# Shaping a nanobody against Gll0068 from Gloeobacter

The target, the Gloeobacter protein Gll0068 or a domain of it: MHKMMSFQPQEKLTGVVELEHLQKLCEDDPAFEIELLQTFISDAEERLQQACLAVARGDCLALQQQAHQLSGASASVGAPAILFLARRLESGCCSGGFAEAPELCRRIGEHLEAVRAFAAQRRCSLQPG

The starting nanobody: EVQLVESGGGLVQPGGSLRLSCAASGRTSSIYVMAWFRQAPGQEREFVAGIIVDAQFTLYADSVRGRFTNSRDNSKNTLYLQMNSLRAEDTAVYYCAAQTDPSGPFPRRVSRLDYWGQGTLVTVSS

Predicted complex (target, then binder):
């Protein structure tokens, strides 16, 4: 059975963070990996907040800019679900896709919480004892 | 070809602030990362801050995190480094650098950067 009937393929079948990509990017330095993820989380929270405001006021240009920046950051750290959703958010606003935008923002927020949990777990792995 | 020109260095007292600029020209659309490195007398060149240009996503060395802010003007090909709460150990020549190859590790090492500016001197002294 193909699971694709109820899922966005790249959103549901990919991990929270592509660990191999993150490890390569950070040269297998776990402290740097955590630093990078924390920086991404802070940036993504700001981008998402601004995107939600743009949706609420019907500002397609502002939404597109925030979604574009979030997409770039997500690709850089290897967060494929957020990347996928951010690209849909970016491409949809100019083709009358504002109806989908609130749901996309909500789903991005859920995945961002998953990234936060992933980062917290890795930080605990680095603590002595 | 990418050309980088730094400016904004100078003499400042401990606790003071300074803002560096790096103007990029040439094939600037090929730039993947812009970064600041610094070199104190008798020391190796060290990473300070780097930004993934398309995402405006910045990483900082531990020694400067919370004190320095890296940013890029979307309408210009200019990278800024706002340096606050400066200390004597921040004294160095600050170099702007760029990488055009998006493959491989984030360029925290000198060997990972393709293009360099001439540097701007920052002196933090009483």
């Amino acid at each position: 059975m193909h699971k694709m009937m109820s899922f966005q393929p790249q959103e549901k079948l990919t991990g929270v963070v592509e660990l191999e990509h993150l490890q390569k990017l950070c040269e297998d330095d776990p402290a740097f990996e955590i630093e990078l993820l924390q920086t991404f989380i802070s940036d993504a929270e700001e981008r998402l907040q601004q995107a939600c405001l743009a949706v609420a006021r019907g500002d397609c240009l502002a939404l597109q800019q925030q979604a574009h920046q979030l997409s770039g950051a997500s690709a850089s750290v290897g967060a494929p679900a957020i990347l996928f959703l951010a690209r849909r958010l970016e491409s949809g606003c100019c083709s009358g896709g504002f109806a989908e935008a609130p749901e996309l923002c909500r789903r991005i927020g859920e995945h961002l919480e998953a990234v936060r949990a992933f980062a917290a777990q890795r930080r605990c792995s680095l603590q002595p004892g | 070809e990418v050309q980088l020109v730094e400016s904004g260095g100078g003499l400042v007292q401990p606790g003071g602030s300074l803002r560096l600029s790096c103007a990029a020209s040439g094939r600037t659309s090929s730039i993947y990362v812009m970064a600041w490195f610094r070199q104190a007398p008798g020391q190796e060149r060290e990473f300070v801050a780097g930004i993934i240009v398309d995402a405006q996503f910045t990483l900082y060395a531990d020694s400067v995190r919370g004190r320095f802010t890296n940013s890029r003007d979307n309408s210009k090909n200019t990278l800024y480094l706002q340096m606050n709460s400066l200390r004597a150990e921040d004294t160095a020549v600050y170099y702007c650098a760029a990488q055009t190859d998006p493959s491989g590790p984030f360029p925290r090492r000198v060997s990972r950067l393709d293009y360099w500016g001439q540097g701007t001197l920052v002196t933090v002294s009483s």

The site was largely helical, with a hydrophobic patch formed by target Leu25, Phe32, Leu36 and Phe40, alongside acidic Glu27, Asp29, Glu35 and Asp43. The nanobody met this patch with Phe57 and Leu59 from its CDR2 loop and Phe106 from CDR3, while its Arg109 and Arg112 formed salt bridges with target Glu27.

All structures and outcomes here came from a prediction model, and real binding may differ. Residues are numbered sequentially along each chain, not by an antibody scheme.

## Trial 1

The nanobody first received serine in place of Tyr32, tyrosine in place of Phe57 and leucine in place of Pro105. Computed binding went down sharply.

Phe57 had nestled among target Leu36, Thr39, Phe40, Asp43, Ala73 and Val77. Tyrosine adds a hydroxyl, which may have been costly to bury there. But the variant had no reliable placement on the target, and the other substitutions could also have mattered.

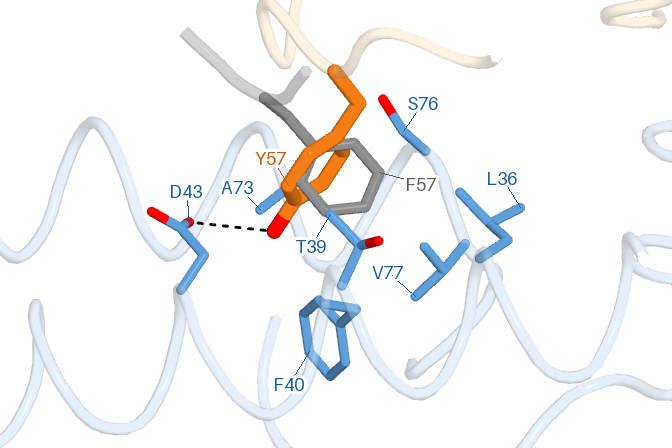
Tyrosine in place of Phe57 near target Leu36, Phe40 and Asp43, with the old side chain gray, the new one orange and target residues blue. Throughout, dashed lines are the polar contacts of just the one model drawn; the text goes by what most predictions agree on, which may be fewer bonds.

## Trial 2

With phenylalanine in place of Ser29 and histidine in place of Pro105, the variant scored below the starting design.

Ser29, in CDR1, had made no lasting contact, whereas Pro105, in CDR3, had rested against target Glu27. Proline restricts the backbone, so losing it may have loosened the loop, though the new complex was too uncertain to tell.

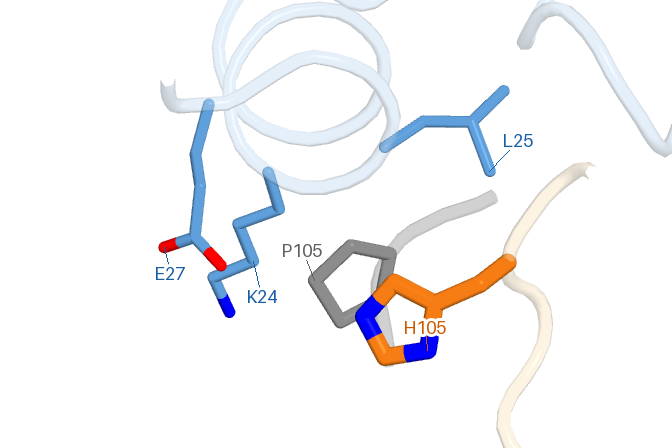
Histidine in place of Pro105, beside target Lys24, Leu25 and Glu27.

## Trial 3

Alanine in place of Ile52, tyrosine in place of Arg108 and aspartate in place of Arg109 were together predicted to impair binding.

Ile52 had only grazed target Ser76, but Arg108 had lain against target Phe32, and Arg109 had paired with target Glu27. No dependable arrangement emerged. Removing two positive charges and adding a negative one plausibly suited this acidic surface poorly.

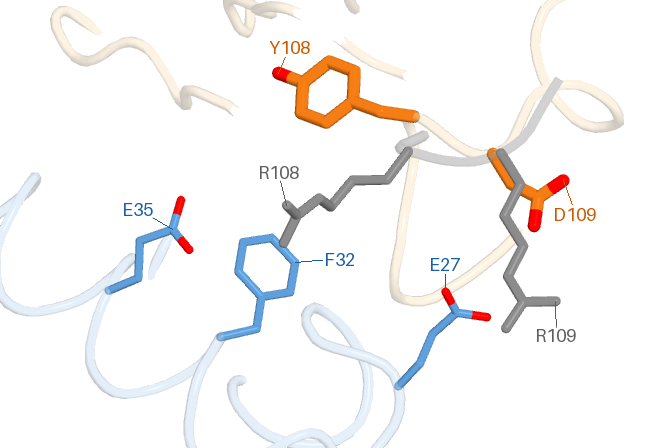
Tyrosine in place of Arg108 and aspartate in place of Arg109, overlaid on the earlier pose near target Glu27, Phe32 and Glu35.

## Trial 4

Next came methionine in place of Leu59 and tyrosine in place of Phe106. The modelled interaction got much weaker.

Leu59 had touched target Phe32, Leu36 and Thr39. Phe106 had covered target Leu25 and Phe32, with a hydrogen bond between its backbone and that of Leu25. A more flexible chain and a more polar ring may have fitted this patch less well, but their contacts could not be established.

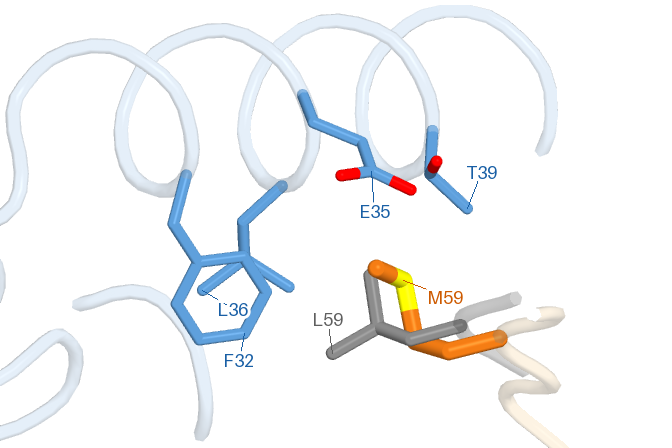
Methionine in place of Leu59, with target Phe32, Glu35, Leu36 and Thr39.

## Trial 5

This trial put aspartate in place of Ser30, arginine in place of Gln99 and phenylalanine in place of Leu113. Computed binding stayed about level.

None of these CDR1 and CDR3 positions engaged the target consistently, before or after, which probably explains why even new charges mattered little. The starting design remained the running best.

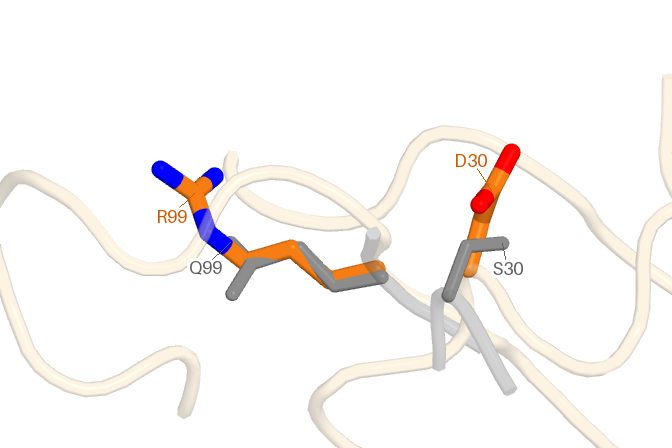
Aspartate in place of Ser30 and arginine in place of Gln99, with no target residue close enough to draw.

## Trial 6

A variant with glutamate in place of Tyr32, leucine in place of Pro105 and glutamate in place of Arg108 scored far below the running best.

Tyr32 had brushed target Ser76, while Pro105 and Arg108 had leaned on target Glu27 and Phe32, respectively. The new complex was uncertain. Repulsion from the acidic site and loss of proline's stiffness were both plausible causes.

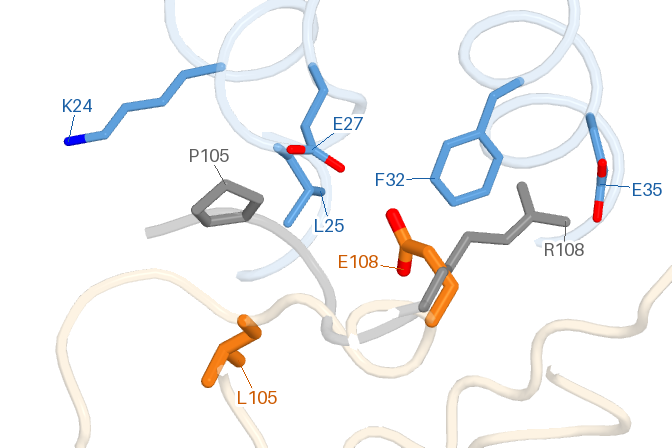
Leucine in place of Pro105 and glutamate in place of Arg108, overlaid on the earlier pose near target Glu27, Phe32 and Glu35.

## Trial 7

Histidine in place of Ile52 came with aspartate in place of Ser103, and computed binding fell steeply.

Ile52 had only just reached target Ser76, and Ser103 had no regular partner. Those sparse contacts did not explain the loss, and the variant could not be placed with confidence.

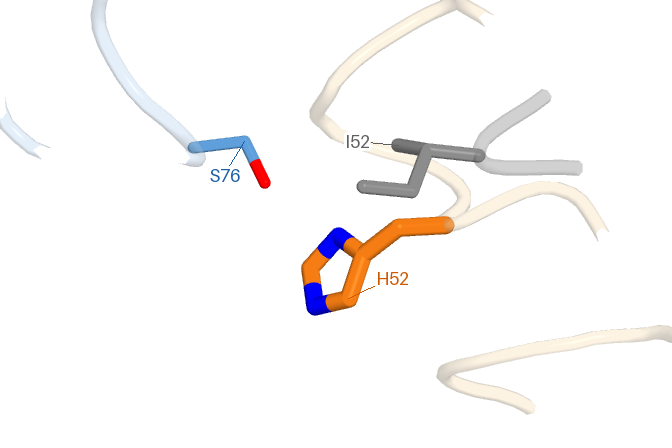
Histidine in place of Ile52, near target Ser76.

## Trial 8

The substitutions here were glutamate in place of Ile52, phenylalanine in place of Leu59 and tryptophan in place of Pro105. They were predicted to impair binding severely.

Large rings may have crowded the places where Leu59 had met target Phe32 and Leu36, and Pro105 had met target Glu27. Glutamate also brought a charge to a formerly hydrophobic position. No trustworthy structure was available to distinguish these possibilities.

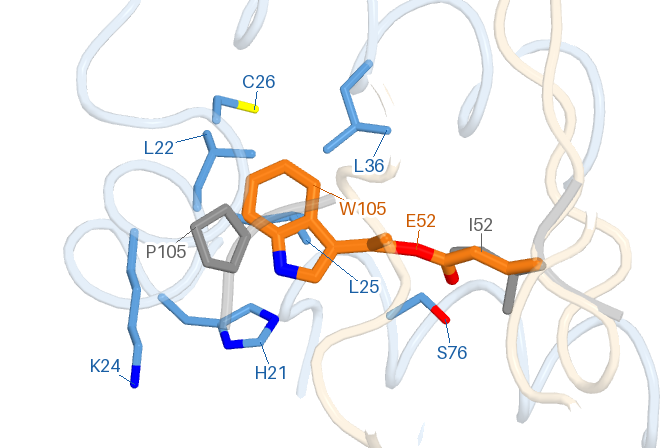
Tryptophan in place of Pro105 and glutamate in place of Ile52, overlaid on the earlier pose near target Lys24, Leu25 and Ser76.

## Trial 9

With alanine in place of Leu59, alanine in place of Phe106 and lysine in place of Arg109, the modelled interaction became far weaker.

The alanines removed most of two side chains that had covered the patch around target Phe32, a likely reason why no clear binding mode remained. Lysine kept the positive charge, but might not have reproduced arginine's salt bridge with target Glu27.

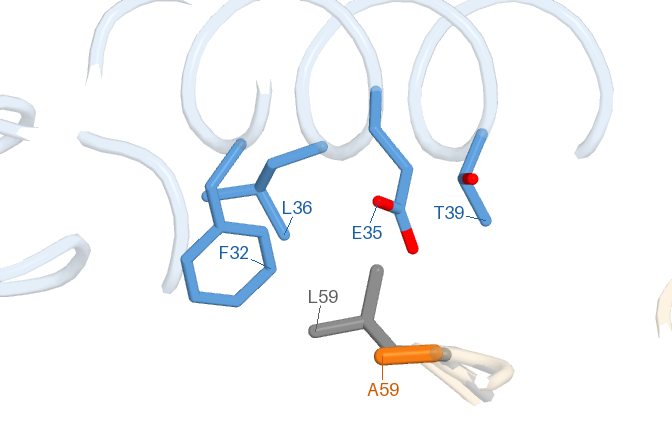
Alanine in place of Leu59, overlaid on the earlier pose beside target Phe32, Glu35, Leu36 and Thr39.

## Trial 10

CDR3 received aspartate in place of Ser103 and asparagine in place of Arg112. This variant scored far above the starting design and became the running best.

Asp103 lightly touched target Lys24, where serine had lacked a steady partner, and Asn112 replaced the salt bridge to target Glu27 with a hydrogen bond. Elsewhere, binder Leu59 gained contact with target Glu35 and binder Phe106 with target Leu36, while binder Phe57 lost target Asp43. The shorter, neutral asparagine may have let CDR3 settle more snugly, although neither substitution was tested alone.

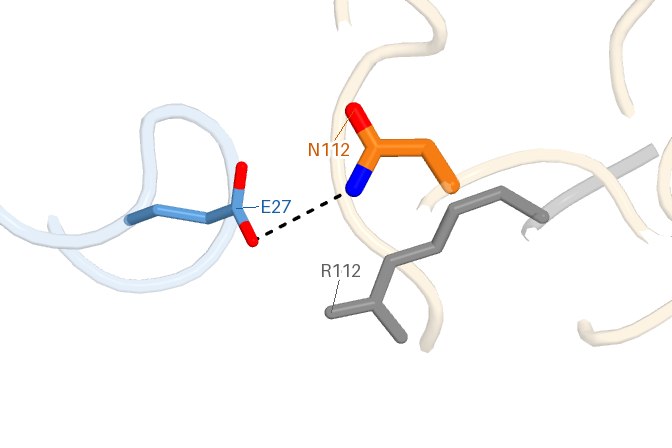
Asparagine in place of Arg112, beside target Glu27.

## Trial 11

Onto that design went histidine in place of Gln56, isoleucine in place of Leu59 and serine in place of Asp103. Computed binding went up, and all three were carried forward with Asn112.

His56 lay against target Gln69, which glutamine had only skimmed. Ile59 kept leucine's target partners, Phe32, Glu35, Leu36 and Thr39. Binder Ile52 now pressed on target Leu25 and Ser76, and binder Phe57 regained target Asp43, though binder Ala55 eased away from target Gly72. A flat ring and a differently branched side chain may have seated CDR2 better. The restored Ser103 still grazed target Lys24, suggesting that aspartate had not been essential.

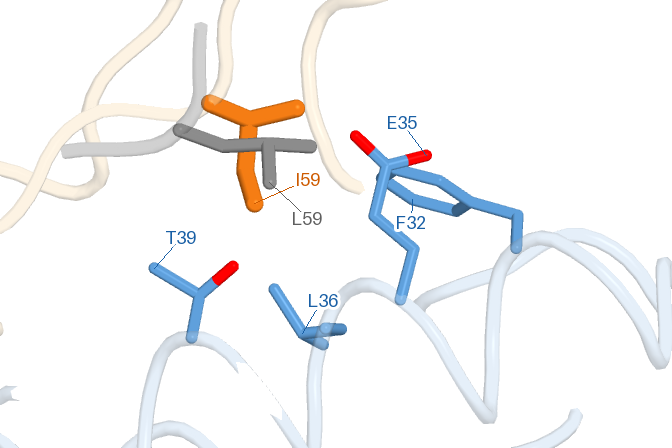
Isoleucine in place of Leu59, with target Phe32, Glu35, Leu36 and Thr39.

## Trial 12

Phenylalanine in place of Ala55, phenylalanine in place of Arg108 and arginine in place of Asn112 made the modelled interaction much weaker.

Ala55 had sat close to target Gly72, Ala73 and Ser76, perhaps leaving no room for a ring. In the running best, Arg108 formed a salt bridge with target Asp29, which phenylalanine cannot do. The asparagine that bonded to target Glu27 was also gone, and the variant's placement was unresolved.

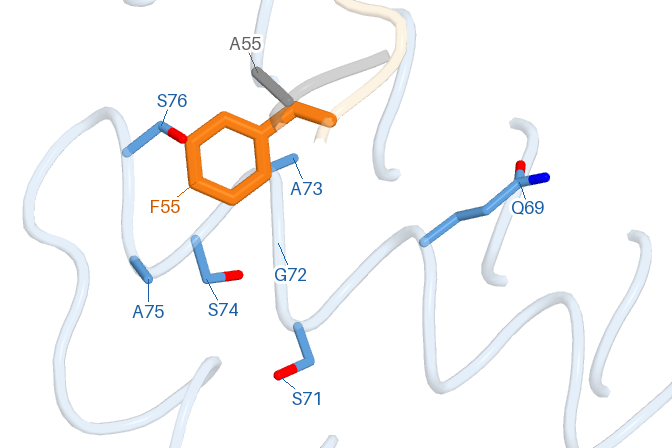
Phenylalanine in place of Ala55, overlaid on the earlier pose near target Gln69, Gly72, Ala73 and Ser76.

## Trial 13

Within CDR3, serine in place of Gly104, valine in place of Pro105 and asparagine in place of Arg108 sent computed binding down a long way.

Ser104 still brushed target Leu25, Val105 still met target Glu27, and Asn108 still lay on target Phe32. What disappeared was the salt bridge to target Asp29. That pointed to the charge at position 108, though replacing glycine and proline could also have strained the loop.

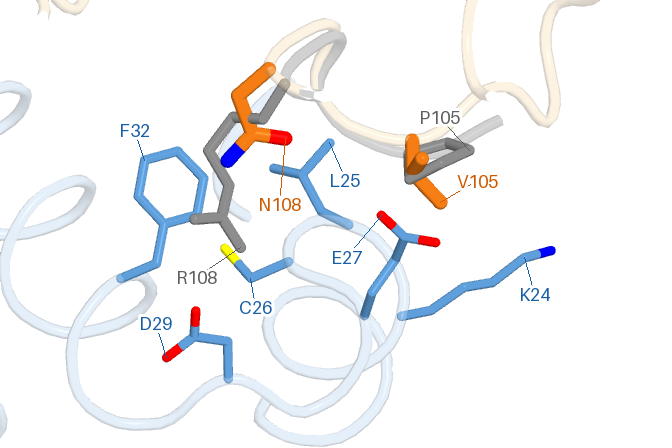
Asparagine in place of Arg108 and valine in place of Pro105, near target Glu27, Asp29 and Phe32.

## Trial 14

Glycine in place of His56 was paired with arginine in place of Asn112. The pair scored far below the running best.

Glycine, lacking a side chain, lost the contact with target Gln69. Arg112 recovered its salt bridge with target Glu27, and binder Ser103 gained a backbone hydrogen bond to target Lys24. However, packing was lost between binder Ile52 and target Leu25, and between binder Phe106 and target Leu36. The polar gains apparently could not repay the looser fit.

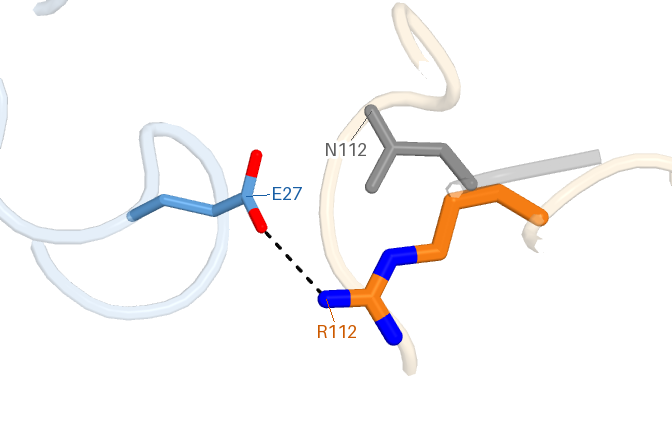
Arginine in place of Asn112, beside target Glu27.

## Trial 15

CDR2 took leucine in place of Ile52, glutamate in place of Asp54 and arginine in place of Thr58. These were predicted to impair binding greatly.

Leu52 lost target Leu25 and scarcely reached Ser76. Glu54 gave up aspartate's faint contacts, and Arg58, like threonine, merely grazed target Thr39. Binder His56, Phe57 and Ile59 also lost their packing against target Gln69, Asp43 and Phe32, respectively, so the substitutions seemed to have unsettled the wider loop.

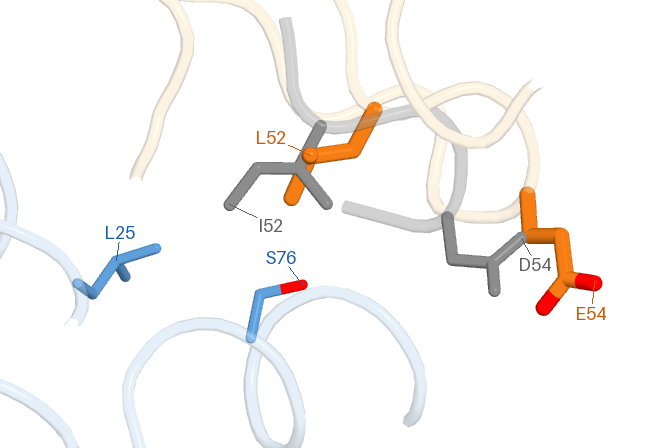
Leucine in place of Ile52 and glutamate in place of Asp54, near target Leu25 and Ser76.

## Trial 16

With isoleucine in place of Phe106 and leucine in place of Arg108, computed binding dropped heavily.

Phe106 had spanned target Leu25, Phe32 and Leu36, while Arg108 had combined packing on target Phe32 with charge pairing to Asp29. The variant found no convincing position. Hydrophobicity alone was probably a poor substitute for a broad ring and a long, charged side chain.

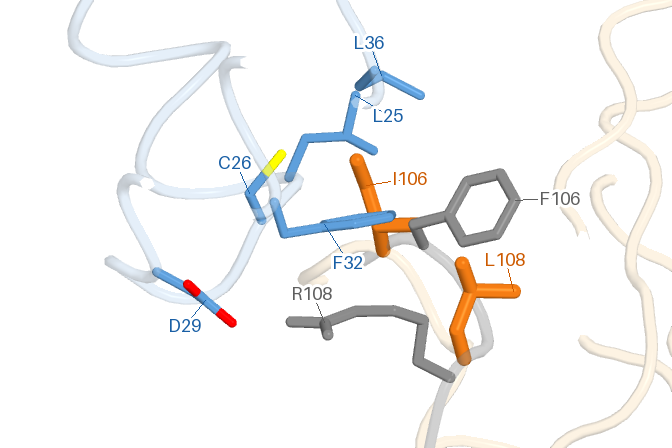
Isoleucine in place of Phe106 and leucine in place of Arg108, overlaid on the earlier pose near target Leu25, Asp29, Phe32 and Leu36.

## Trial 17

This variant carried threonine in place of Phe57, serine in place of Arg108 and aspartate in place of Asn112. The modelled interaction weakened greatly.

The nanobody adopted a different pose. Thr57 made a backbone hydrogen bond to target Glu18 instead of sitting by target Leu36 and Phe40, and positions 108 and 112 lost their hold on target Asp29, Phe32 and Glu27. Losing a ring while becoming more negative may have made the original arrangement unfavorable.

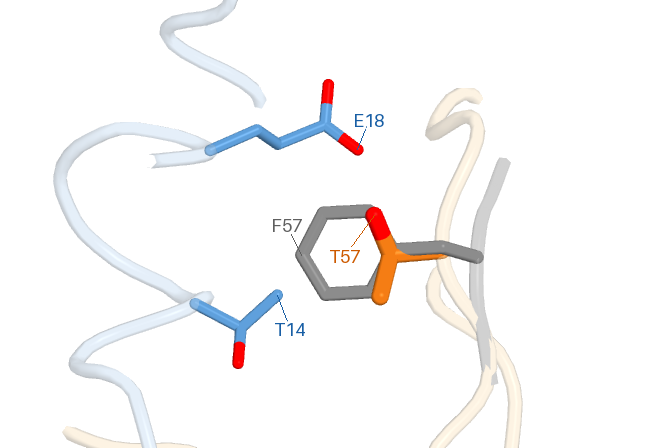
Threonine in place of Phe57, with the old binder overlaid on the new pose near target Thr14 and Glu18.

## What the target wanted

The best design overall came from trial 11: EVQLVESGGGLVQPGGSLRLSCAASGRTSSIYVMAWFRQAPGQEREFVAGIIVDAHFTIYADSVRGRFTNSRDNSKNTLYLQMNSLRAEDTAVYYCAAQTDPSGPFPRRVSNLDYWGQGTLVTVSS

It carried histidine in place of Gln56, isoleucine in place of Leu59 and asparagine in place of Arg112. It scored far above the start, with a confidently predicted interface.

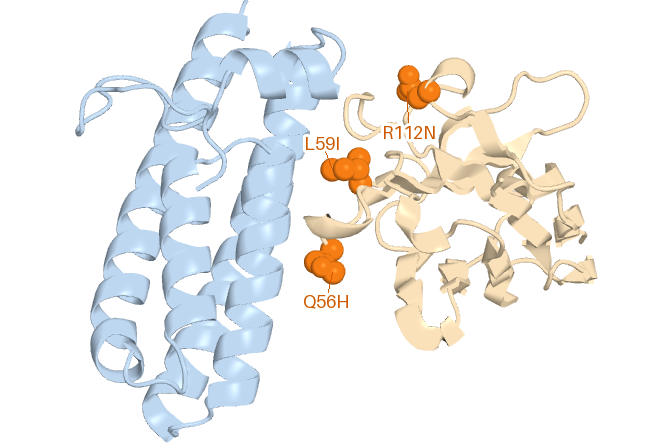
The whole final complex, with the target pale blue, the binder pale orange and side chains that differ from the start as orange spheres.

Because substitutions always came in groups, the preferences at individual positions remained inferences. The predictions favored a closely fitted hydrophobic center: phenylalanines at binder positions 57 and 106 and isoleucines at 52 and 59, covering target Leu25, Phe32, Leu36 and Phe40. Leucine also served at 59.

Around that center, they favored binder His56 against target Gln69, a small residue at 55 and proline at 105. The target's acidic loop was best matched by binder Arg108 facing Asp29, with binder Arg109 and neutral Asn112 sharing Glu27.

The predictions argued against shrinking the two phenylalanines or giving them hydroxyls, putting bulky rings at 55, 59 or 105, and removing or reversing the positive charges at 108 and 109. They also favored preserving close packing over adding another salt bridge at its expense.